# Designing an antibody Fv against a gp53-like tail fiber domain

The target is a putative tail fiber protein gp53-like C-terminal domain-containing protein from Lachnospiraceae.

Target sequence: MLIFVIFNYIKYKKNAELNHNLGFEYGVDDNRYYKKYNNGLLEMWGSVVIDKSSGYGTITFPMDYANKAFRVFATQCYNSSAVPVMICSAQQQSTSTCIIYGRTHDGKTPSVNTTVWWNSIGYWKV

Starting Fv, numbered sequentially along each chain: VH: QVQLKQSGPGLVQPSQSLSITCTVSGFSLTQYGVHWVRQSPGKGLEWLGVIESSGETKYNTPFTSRLSINKDNSKSQVFFKMNSLQSNDTAIYYCARPYTFTRYAFAYWGQGTLVTVSA VL: DILLTQSPVILSVSPGERVSFSCRASQSVEIYLHWYQQRTNGSPRLLIKYATQSMDGIPSRFSGSGSGTDFTLSINSVESEDIADYYCQQDGNYQATFGAGTKLELK

This is the structural model for those sequences.
């Protein structure tokens, strides 16, 4: 009885320490994804719509980066051959937001509101 | 769908305590903090404080001595308590949830609780 | 504390007119300025977050601009349903501060 209880406690504590050493928290809310590492690294991803009138969309991160040194990459979500291929660029706006611009090959804004997928990497603490 | 529903009293005697319960649905108290804001004729909209997803609380400086916010994550309830009410504490009290986990753009609001402190 | 000064106190306009609401911060809040609409007997409704970003379901006639200390909410063609109080709010210092509001009324 006592030896069994002590053995199971030791196993439980070791497993808790291993989970802590894996060192990240993962979650999703409103299609905004995050992976927050204990070492300070932060990855976030999701989708944003490029407005056909302005030619951009704004990412609002589910949490802040520590500074504007984060990087964002975005690509058009393919939906059909009727929607022209678009090139994206990213501009860090704040620790909470990033602007994604979209242009077709001829420099125009998209003909319809167009979804792009984005991913980001940076630090939540330094 | 995100909802915040408030309870609590409408009439409070001077120097008594105010208690309001905010029951939330459509999100987890382990992901989002819940904020408290009041609206009075004299001071307009005032941020009172927050209980963060972690359980950490932050109170606006004028209220630190008499404000207490607690929660029960499993019941999806946030408990607002303010002590030593006076007539200038007459206001509509709101609970609110921000749009993100870290910044305070209040995307969702409770219906408000009118609190009148009698003379 | 960061003070927000809204002007004017009251805006009286005719339907279809363009209207602008001003909010000035006592120090920079970067983009962390949000706009709310409050109709009589209603809770505040978030219209614009982060100075310029419209919330889902907000009519396209509403827009926000500015950064730092000087912010503007605009309605490009006022409708009768827009009659309300409008508030700005900042959180650039991880505390929320609200402006005193601007009342929009029809002539």
């Amino acid at each position: 009885m006592l030896i069994f209880v002590i053995f199971n406690y030791i196993k439980y504590k070791k497993n808790a320490e291993l989970n802590h050493n894996l060192g990240f928290e993962y979650g999703v809310d409103d299609n905004r994804y995050y992976k927050k590492y204990n070492n300070g690294l932060l990855e976030m991803w999701g989708s944003v719509v490029i407005d056909k009138s302005s030619g951009y969309g704004t990412i609002t991160f589910p949490m802040d980066y520590a500074n504007k040194a984060f990087r964002v990459f975005a690509t058009q979500c393919y939906n059909s051959s009727a929607v022209p291929v678009m090139i994206c660029s990213a501009q860090q706006q704040s620790t909470s937001t990033c602007i994604i611009y979209g242009r077709t090959h001829d420099g125009k804004t998209p003909s319809v509101n167009t979804t792009v997928w984005w991913n980001s990497i940076g630090y939540w603490k330094v | 769908q995100v909802q915040l529903k408030q309870s609590g009293p409408g009439l409070v005697q001077p120097s008594q305590s105010l208690s309001i319960t905010c029951t939330v649905s459509g999100f987890s108290l382990t992901q989002y903090g819940v904020h408290w804001v009041r609206q009075s004729p004299g001071k307009g909209l005032e941020w009172l404080g927050v209980i963060e997803s972690s359980g950490e609380t932050k109170y606006n400086t004028p209220f630190t001595s008499r404000l207490s916010i607690n929660k029960d994550n499993s019941k999806s309830q946030v408990f607002f308590k303010m002590n030593s009410l006076q007539s200038n504490d007459t206001a509509i009290y709101y609970c609110a949830r921000p749009y993100t986990f870290t910044r305070y753009a209040f995307a969702y609001w409770g219906q408000g609780t009118l609190v009148t402190v009698s003379a | 504390d960061i003070l927000l000064t809204q002007s004017p106190v009251i805006l009286s306009v005719s339907p279809g007119e363009r209207v602008s609401f001003s909010c000035r911060a006592s120090q920079s809040v970067e983009i962390y300025l949000h706009w709310y609409q409050q109709r009589t007997n209603g809770s505040p409704r978030l219209l614009i977050k982060y100075a310029t970003q419209s919330m889902d379901g907000i009519p396209s006639r509403f827009s926000g601009s500015g950064s730092g200390t000087d912010f503007t909410l605009s309605i490009n063609s006022v409708e009768s349903e827009d009659i309300a109080d409008y508030y700005c709010q900042q959180d650039g210092n991880y505390q929320a501060t609200f402006g005193a509001g601007t009342k929009l009324e029809l002539k």

All structures and outcomes here are computed predictions, and none has been checked by experiment.

## The light chain's first and second loops

What does light Y50D do to the starting design? It brings a large predicted loss. Light Tyr50, in CDR-L2, rests against target Thr60 and Thr97, and with aspartate the complex has no reliable pose. A broad ring can cover two threonines, whereas a short, charged side chain probably leaves them bare and is costly to bury.

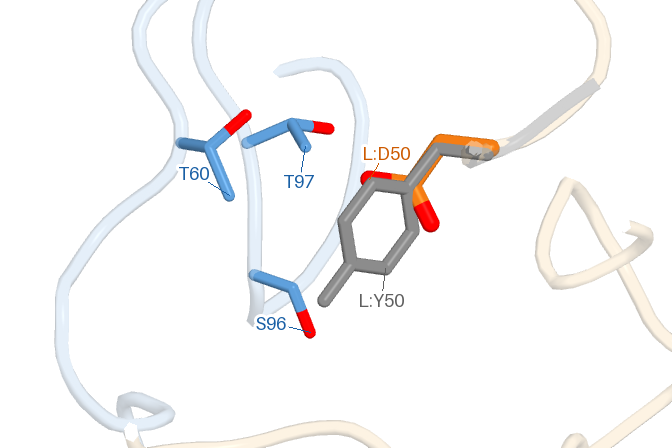
Light Y50D, laid onto the earlier design's pose near target Thr60, Ser96 and Thr97, with the old side chain gray, the new one orange and target residues blue. These views use one predicted model apiece and draw its polar contacts as dashes; the text goes by what most predictions agree on, which may be fewer bonds.

How does light I31F fare in CDR-L1? The predicted loss is large. Light Ile31 sits against target Ser94, but the phenylalanine variant cannot be placed on the target with confidence. The site may suit a compact, branched side chain better than a rigid ring.

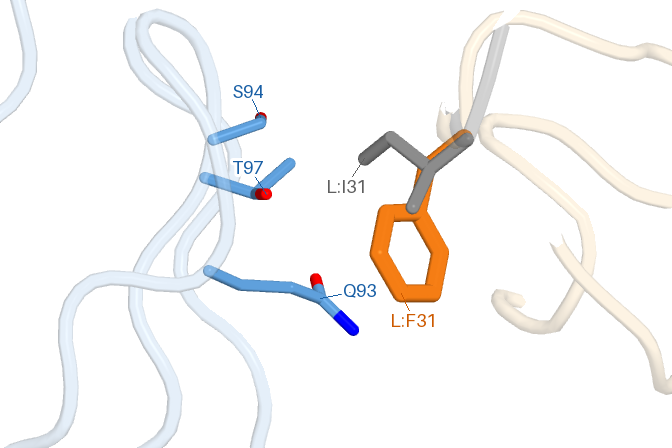
Light I31F beside target Gln93, Ser94 and Thr97.

## The heavy chain's third loop

What follows from heavy T102V? This substitution gives a large predicted loss. Heavy Thr102 touches target Met63 and hydrogen-bonds to both the backbone and the side chain of target Asp64. Valine has nearly the same shape but no hydroxyl, and its variant has no dependable pose, which suggests that the polar group matters.

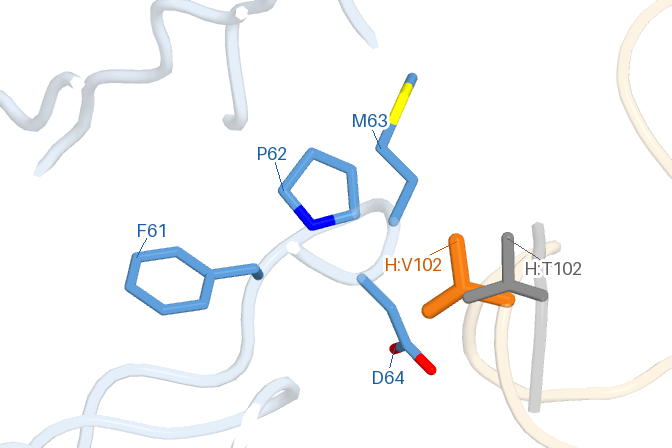
Heavy T102V, laid onto the earlier pose near target Pro62, Met63 and Asp64.

And heavy R103H, one position along? The result is a large predicted loss. Heavy Arg103 lies against target Asp64, forms a salt bridge with it and hydrogen-bonds to target Ser96. Histidine, shorter and mostly neutral, probably cannot supply that charge pairing, and no clear binding mode emerges.

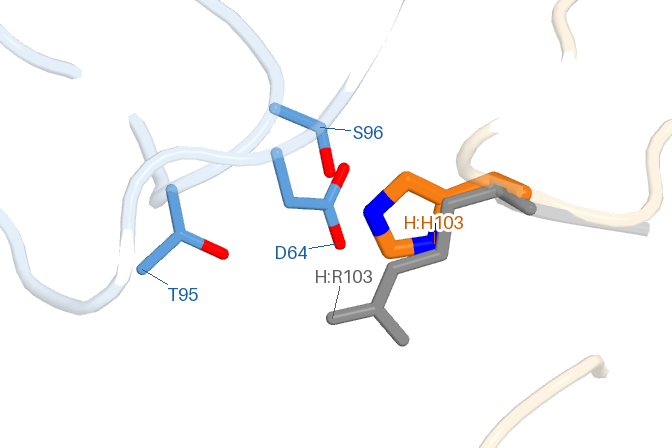
Heavy R103H, laid onto the earlier pose near target Asp64, Thr95 and Ser96.

What happens with heavy Y99F? Removing this one hydroxyl causes a large predicted loss. Heavy Tyr99 leans on target Arg32 and Thr60 and has a backbone hydrogen bond to that arginine. Phenylalanine could in principle keep all of this, so these contacts do not explain why the pose becomes uncertain.

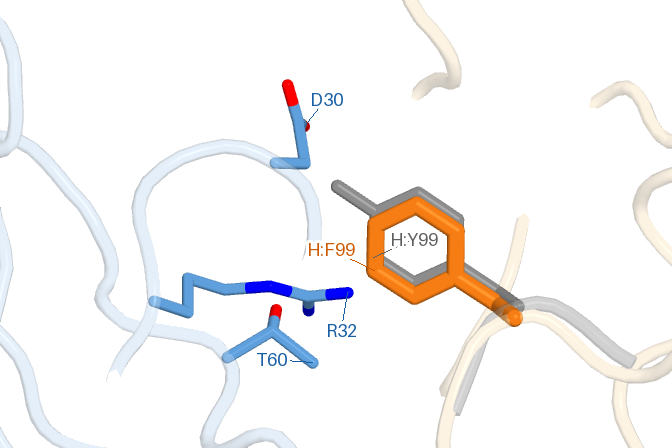
Heavy Y99F beside target Asp30, Arg32 and Thr60.

## Heavy and light CDR1

Where does heavy Y32W leave the design? It yields a predicted gain and becomes the baseline. Heavy Tyr32 hydrogen-bonds to target Asp29 and Arg32, while tryptophan gives up both bonds and simply stays packed against the aspartate. Heavy Phe101 loses touch with target Asp29, but heavy Arg97 now forms a salt bridge to it. That new charge pair may be part of the benefit.

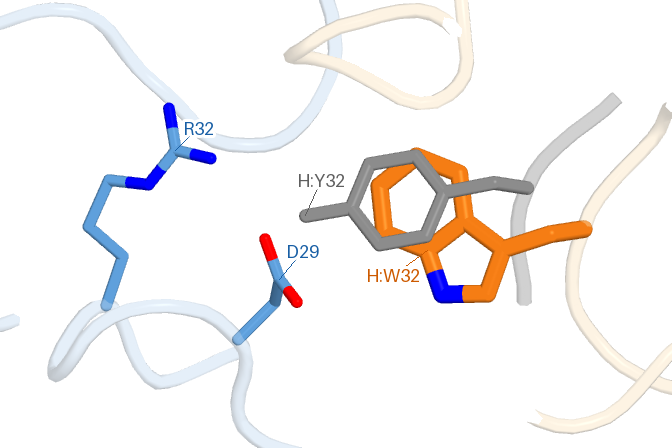
Heavy Y32W beside target Asp29 and Arg32.

What about light I31H on this baseline? A large predicted loss follows. Light Ile31 now touches target Thr97 as well as Ser94. Histidine keeps the serine contact and adds a hydrogen bond there, but it loses the threonine, and heavy Arg103 drops its bond to target Ser96. Taken with the phenylalanine result, this suggests that rings fit poorly here, even when they offer an extra hydrogen bond.

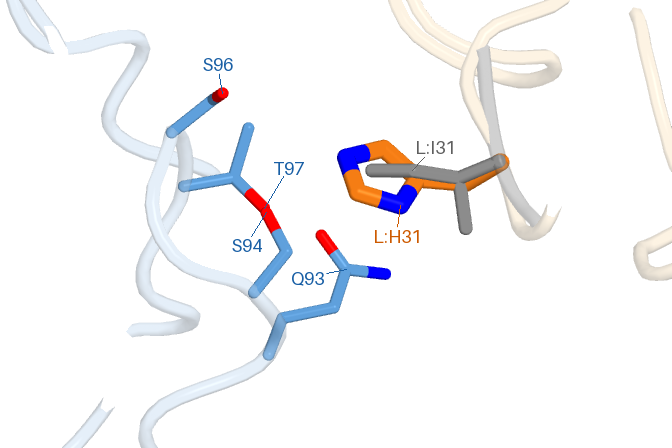
Light I31H beside target Gln93, Ser94, Ser96 and Thr97.

## Around target Tyr34 and Asp64

How does heavy F101L compare? It is a predicted gain, and the substitution is carried forward. Heavy Phe101, in CDR-H3, packs against target Tyr34, Pro62 and Met63. Leucine keeps the tyrosine and methionine contacts and the backbone-to-backbone hydrogen bond with the proline, although neither it nor heavy Thr100 now packs against that proline. Heavy Gln31 picks up a hydrogen bond to target Tyr34, so the smaller hydrophobic side chain may let its neighbors settle more favorably.

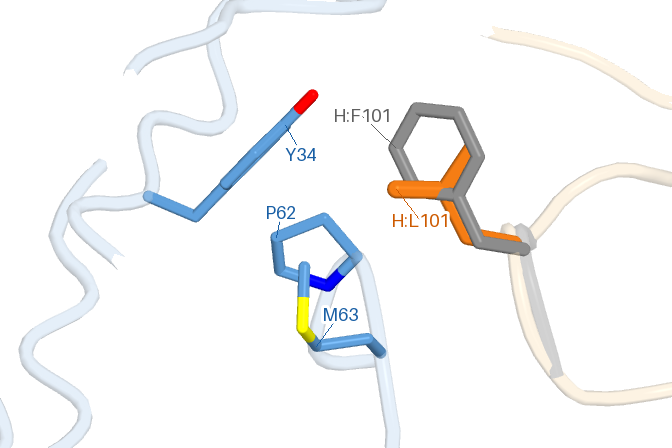
Heavy F101L beside target Tyr34, Pro62 and Met63.

What is the effect of light Y94W in CDR-L3? The prediction is essentially unchanged, and the baseline stays. Light Tyr94 hydrogen-bonds to target Asp64, whereas tryptophan makes no consistent contact with the target. The bond seems dispensable, perhaps because the heavy chain already engages that aspartate.

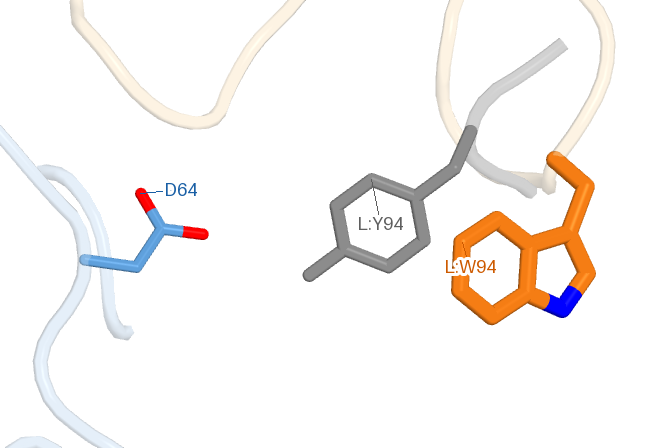
Light Y94W beside target Asp64.

## Aromatic positions on both chains

What comes of light Y32F? It makes no appreciable predicted difference and is not kept. Light Tyr32, in CDR-L1, both touches and hydrogen-bonds to target Ser96. Phenylalanine loses the bond but contacts target Ser94 as well as Ser96. Elsewhere, heavy Arg103 gains a hydrogen bond to target Thr95, while the heavy Arg97 salt bridge and a bond from heavy Tyr99 to target Asp30 disappear. These shifts may roughly cancel.

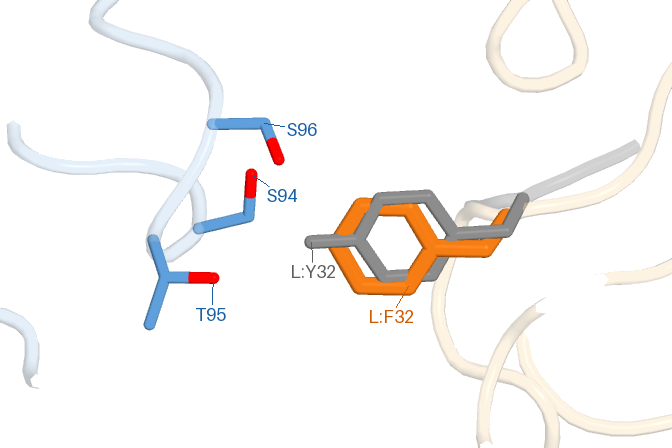
Light Y32F beside target Ser94, Thr95 and Ser96.

How does the interface respond to heavy Y99D? It suffers a large predicted loss. In this baseline, heavy Tyr99 hydrogen-bonds to target Asp30 in addition to its contacts with target Arg32 and Thr60. Aspartate removes the ring and puts a negative charge near a target carboxylate, which may be why no convincing pose is found. The Asp30 bond also offers a possible reason why phenylalanine fared poorly.

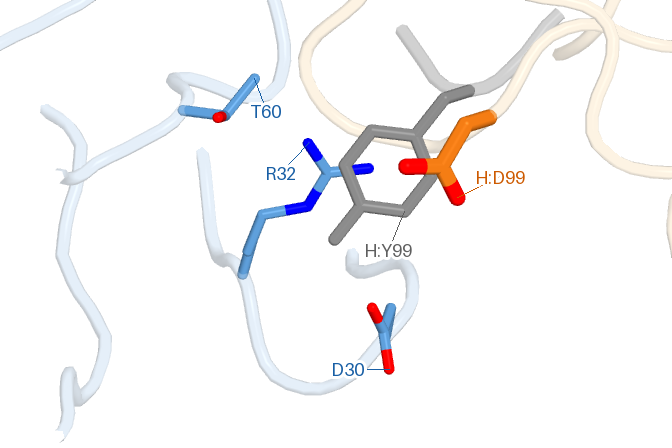
Heavy Y99D, laid onto the earlier pose near target Asp30, Arg32 and Thr60.

What if heavy W32Y restores the original residue? That produces a predicted loss, so tryptophan stays. Both rings rest on target Asp29, and tyrosine adds a hydrogen bond to it, but the salt bridge from heavy Arg97 vanishes. Tyrosine may compete with the arginine for this aspartate. The bridge is unlikely to be the whole story, since light Y32F loses it with no net predicted cost.

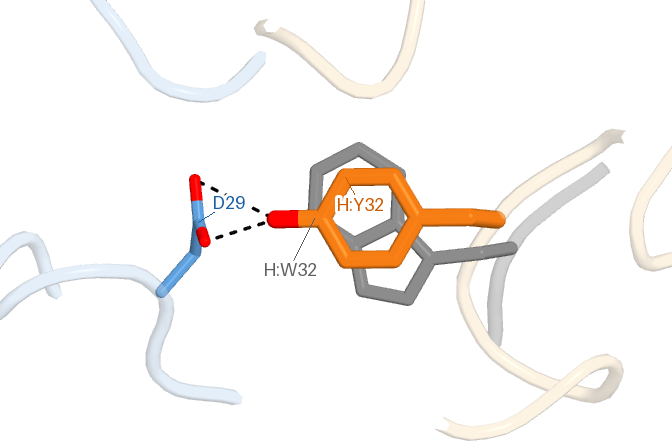
Heavy W32Y beside target Asp29.

## Heavy positions 99 and 103

Where does heavy Y99G land? It registers a large predicted loss. Glycine has no side chain to reach target Asp30 or cover target Arg32 and Thr60, and the model cannot settle on a pose. Together with the phenylalanine and aspartate variants, this points to a need for both the ring and its hydroxyl.

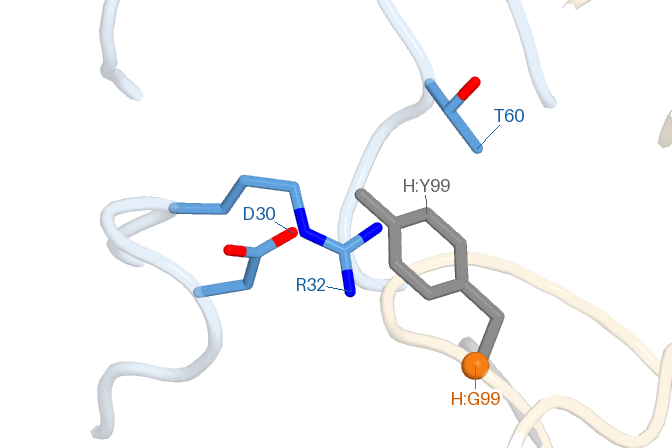
Heavy Y99G, laid onto the earlier pose near target Asp30, Arg32 and Thr60.

What does heavy R103L bring? The outcome is a large predicted loss. Leucine can mimic arginine's hydrocarbon stem, but it can form neither the salt bridge to target Asp64 nor the hydrogen bond to target Ser96. The variant has no trustworthy pose, so hydrophobic contact alone appears insufficient.

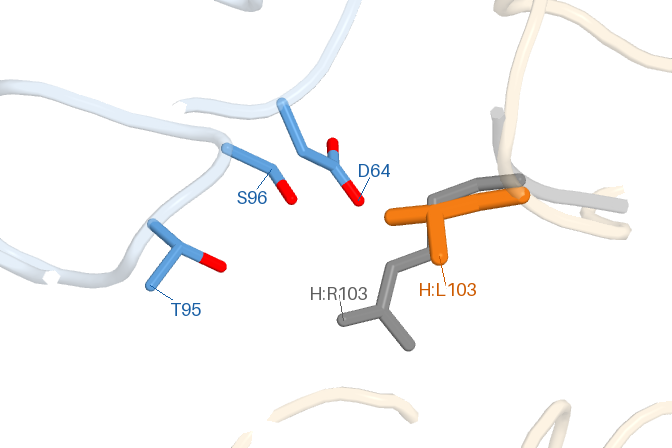
Heavy R103L beside target Asp64, Thr95 and Ser96.

How about heavy R103Y? This too is a large predicted loss, with no well-defined complex. Tyrosine is long and can donate a hydrogen bond, yet it lacks the positive charge that arginine presents to target Asp64. Charge is the simplest common explanation at this position, though arginine's reach and flexibility may also count.

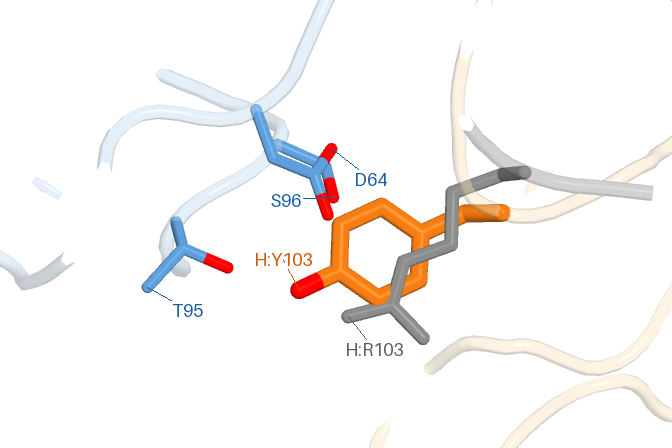
Heavy R103Y, laid onto the earlier pose near target Asp64, Thr95 and Ser96.

## The light framework and CDR-H3

What does the framework substitution light K49Y do? It delivers a predicted gain and joins the baseline. Light Lys49, just before CDR-L2, only packs against target Thr60. Tyrosine both packs and hydrogen-bonds there, and neighboring light Tyr50 gains contact with target Ser96. A neutral ring with a hydroxyl plausibly suits this uncharged, polar spot better than lysine does.

The gain comes despite three lost contacts. Heavy Thr102 no longer bonds to the side chain of target Asp64, heavy Arg103 releases target Ser96, and light Ile31 parts from target Thr97.

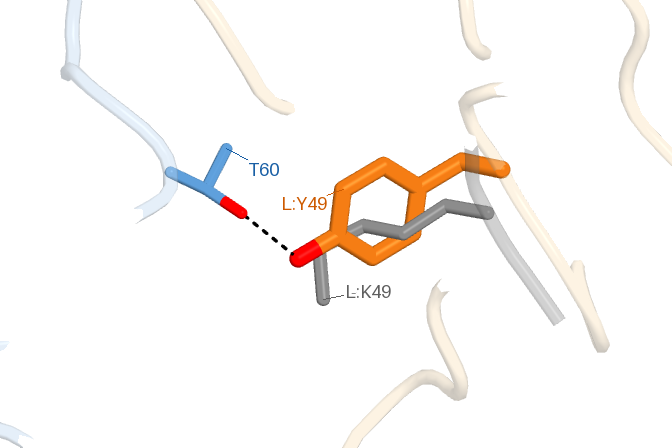
Light K49Y beside target Thr60.

How does heavy R103H behave on this baseline? It again gives a large predicted loss. Heavy Arg103 now contributes only its salt bridge to target Asp64, yet histidine still leaves the pose unresolved. That supports the idea that the charge pair matters more than the former bond to target Ser96.

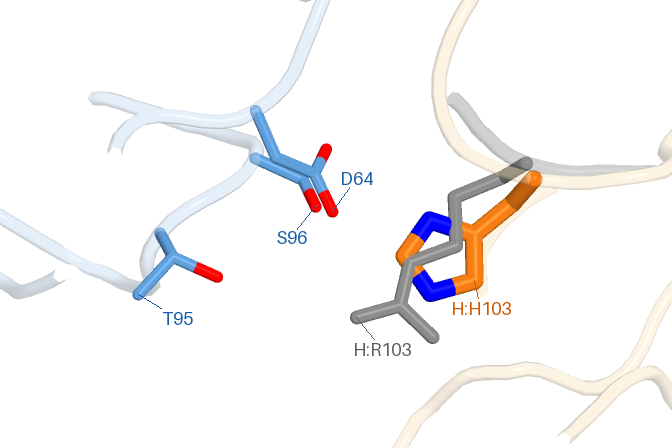
Heavy R103H, laid onto the preceding baseline's pose near target Asp64, Thr95 and Ser96.

## What this target wants from a binder

The best design combines heavy Y32W, heavy F101L and light K49Y. It shows a large predicted gain over the start, and its interface is modelled with confidence.

Final Fv: VH: QVQLKQSGPGLVQPSQSLSITCTVSGFSLTQWGVHWVRQSPGKGLEWLGVIESSGETKYNTPFTSRLSINKDNSKSQVFFKMNSLQSNDTAIYYCARPYTLTRYAFAYWGQGTLVTVSA VL: DILLTQSPVILSVSPGERVSFSCRASQSVEIYLHWYQQRTNGSPRLLIYYATQSMDGIPSRFSGSGSGTDFTLSINSVESEDIADYYCQQDGNYQATFGAGTKLELK

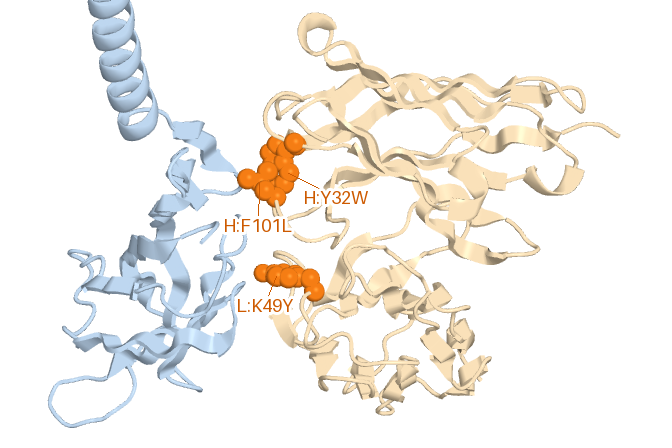
The final complex, with the target pale blue, the binder pale orange and the side chains that differ from the start shown as orange spheres.

The predictions favor an interface built around CDR-H3. They call for arginine at heavy 103 to pair with target Asp64, and threonine at heavy 102 to bond to that residue's backbone. Heavy 99 needs tyrosine, spanning target Asp30, Arg32 and Thr60, while leucine is preferred to phenylalanine at heavy 101 against target Tyr34 and Met63. Tryptophan is favored at heavy 32, where it accompanies a salt bridge between heavy Arg97 and target Asp29.

On the light chain, the predictions favor tyrosines at 49 and 50 over the target's serine- and threonine-rich patch, and isoleucine at 31. Light 32 and 94 each tolerate the alternative aromatic tried. Light Asp56 lies near the like-charged target Asp30, but no variant tests whether that matters.

The computed results argue against rings at light 31, aspartate at light 50 or heavy 99, dropping the hydroxyl at heavy 99 or 102, and neutral replacements for heavy Arg103. They also caution against choosing by hydrogen bonds alone, since both light I31H and heavy W32Y add one and still give a predicted loss.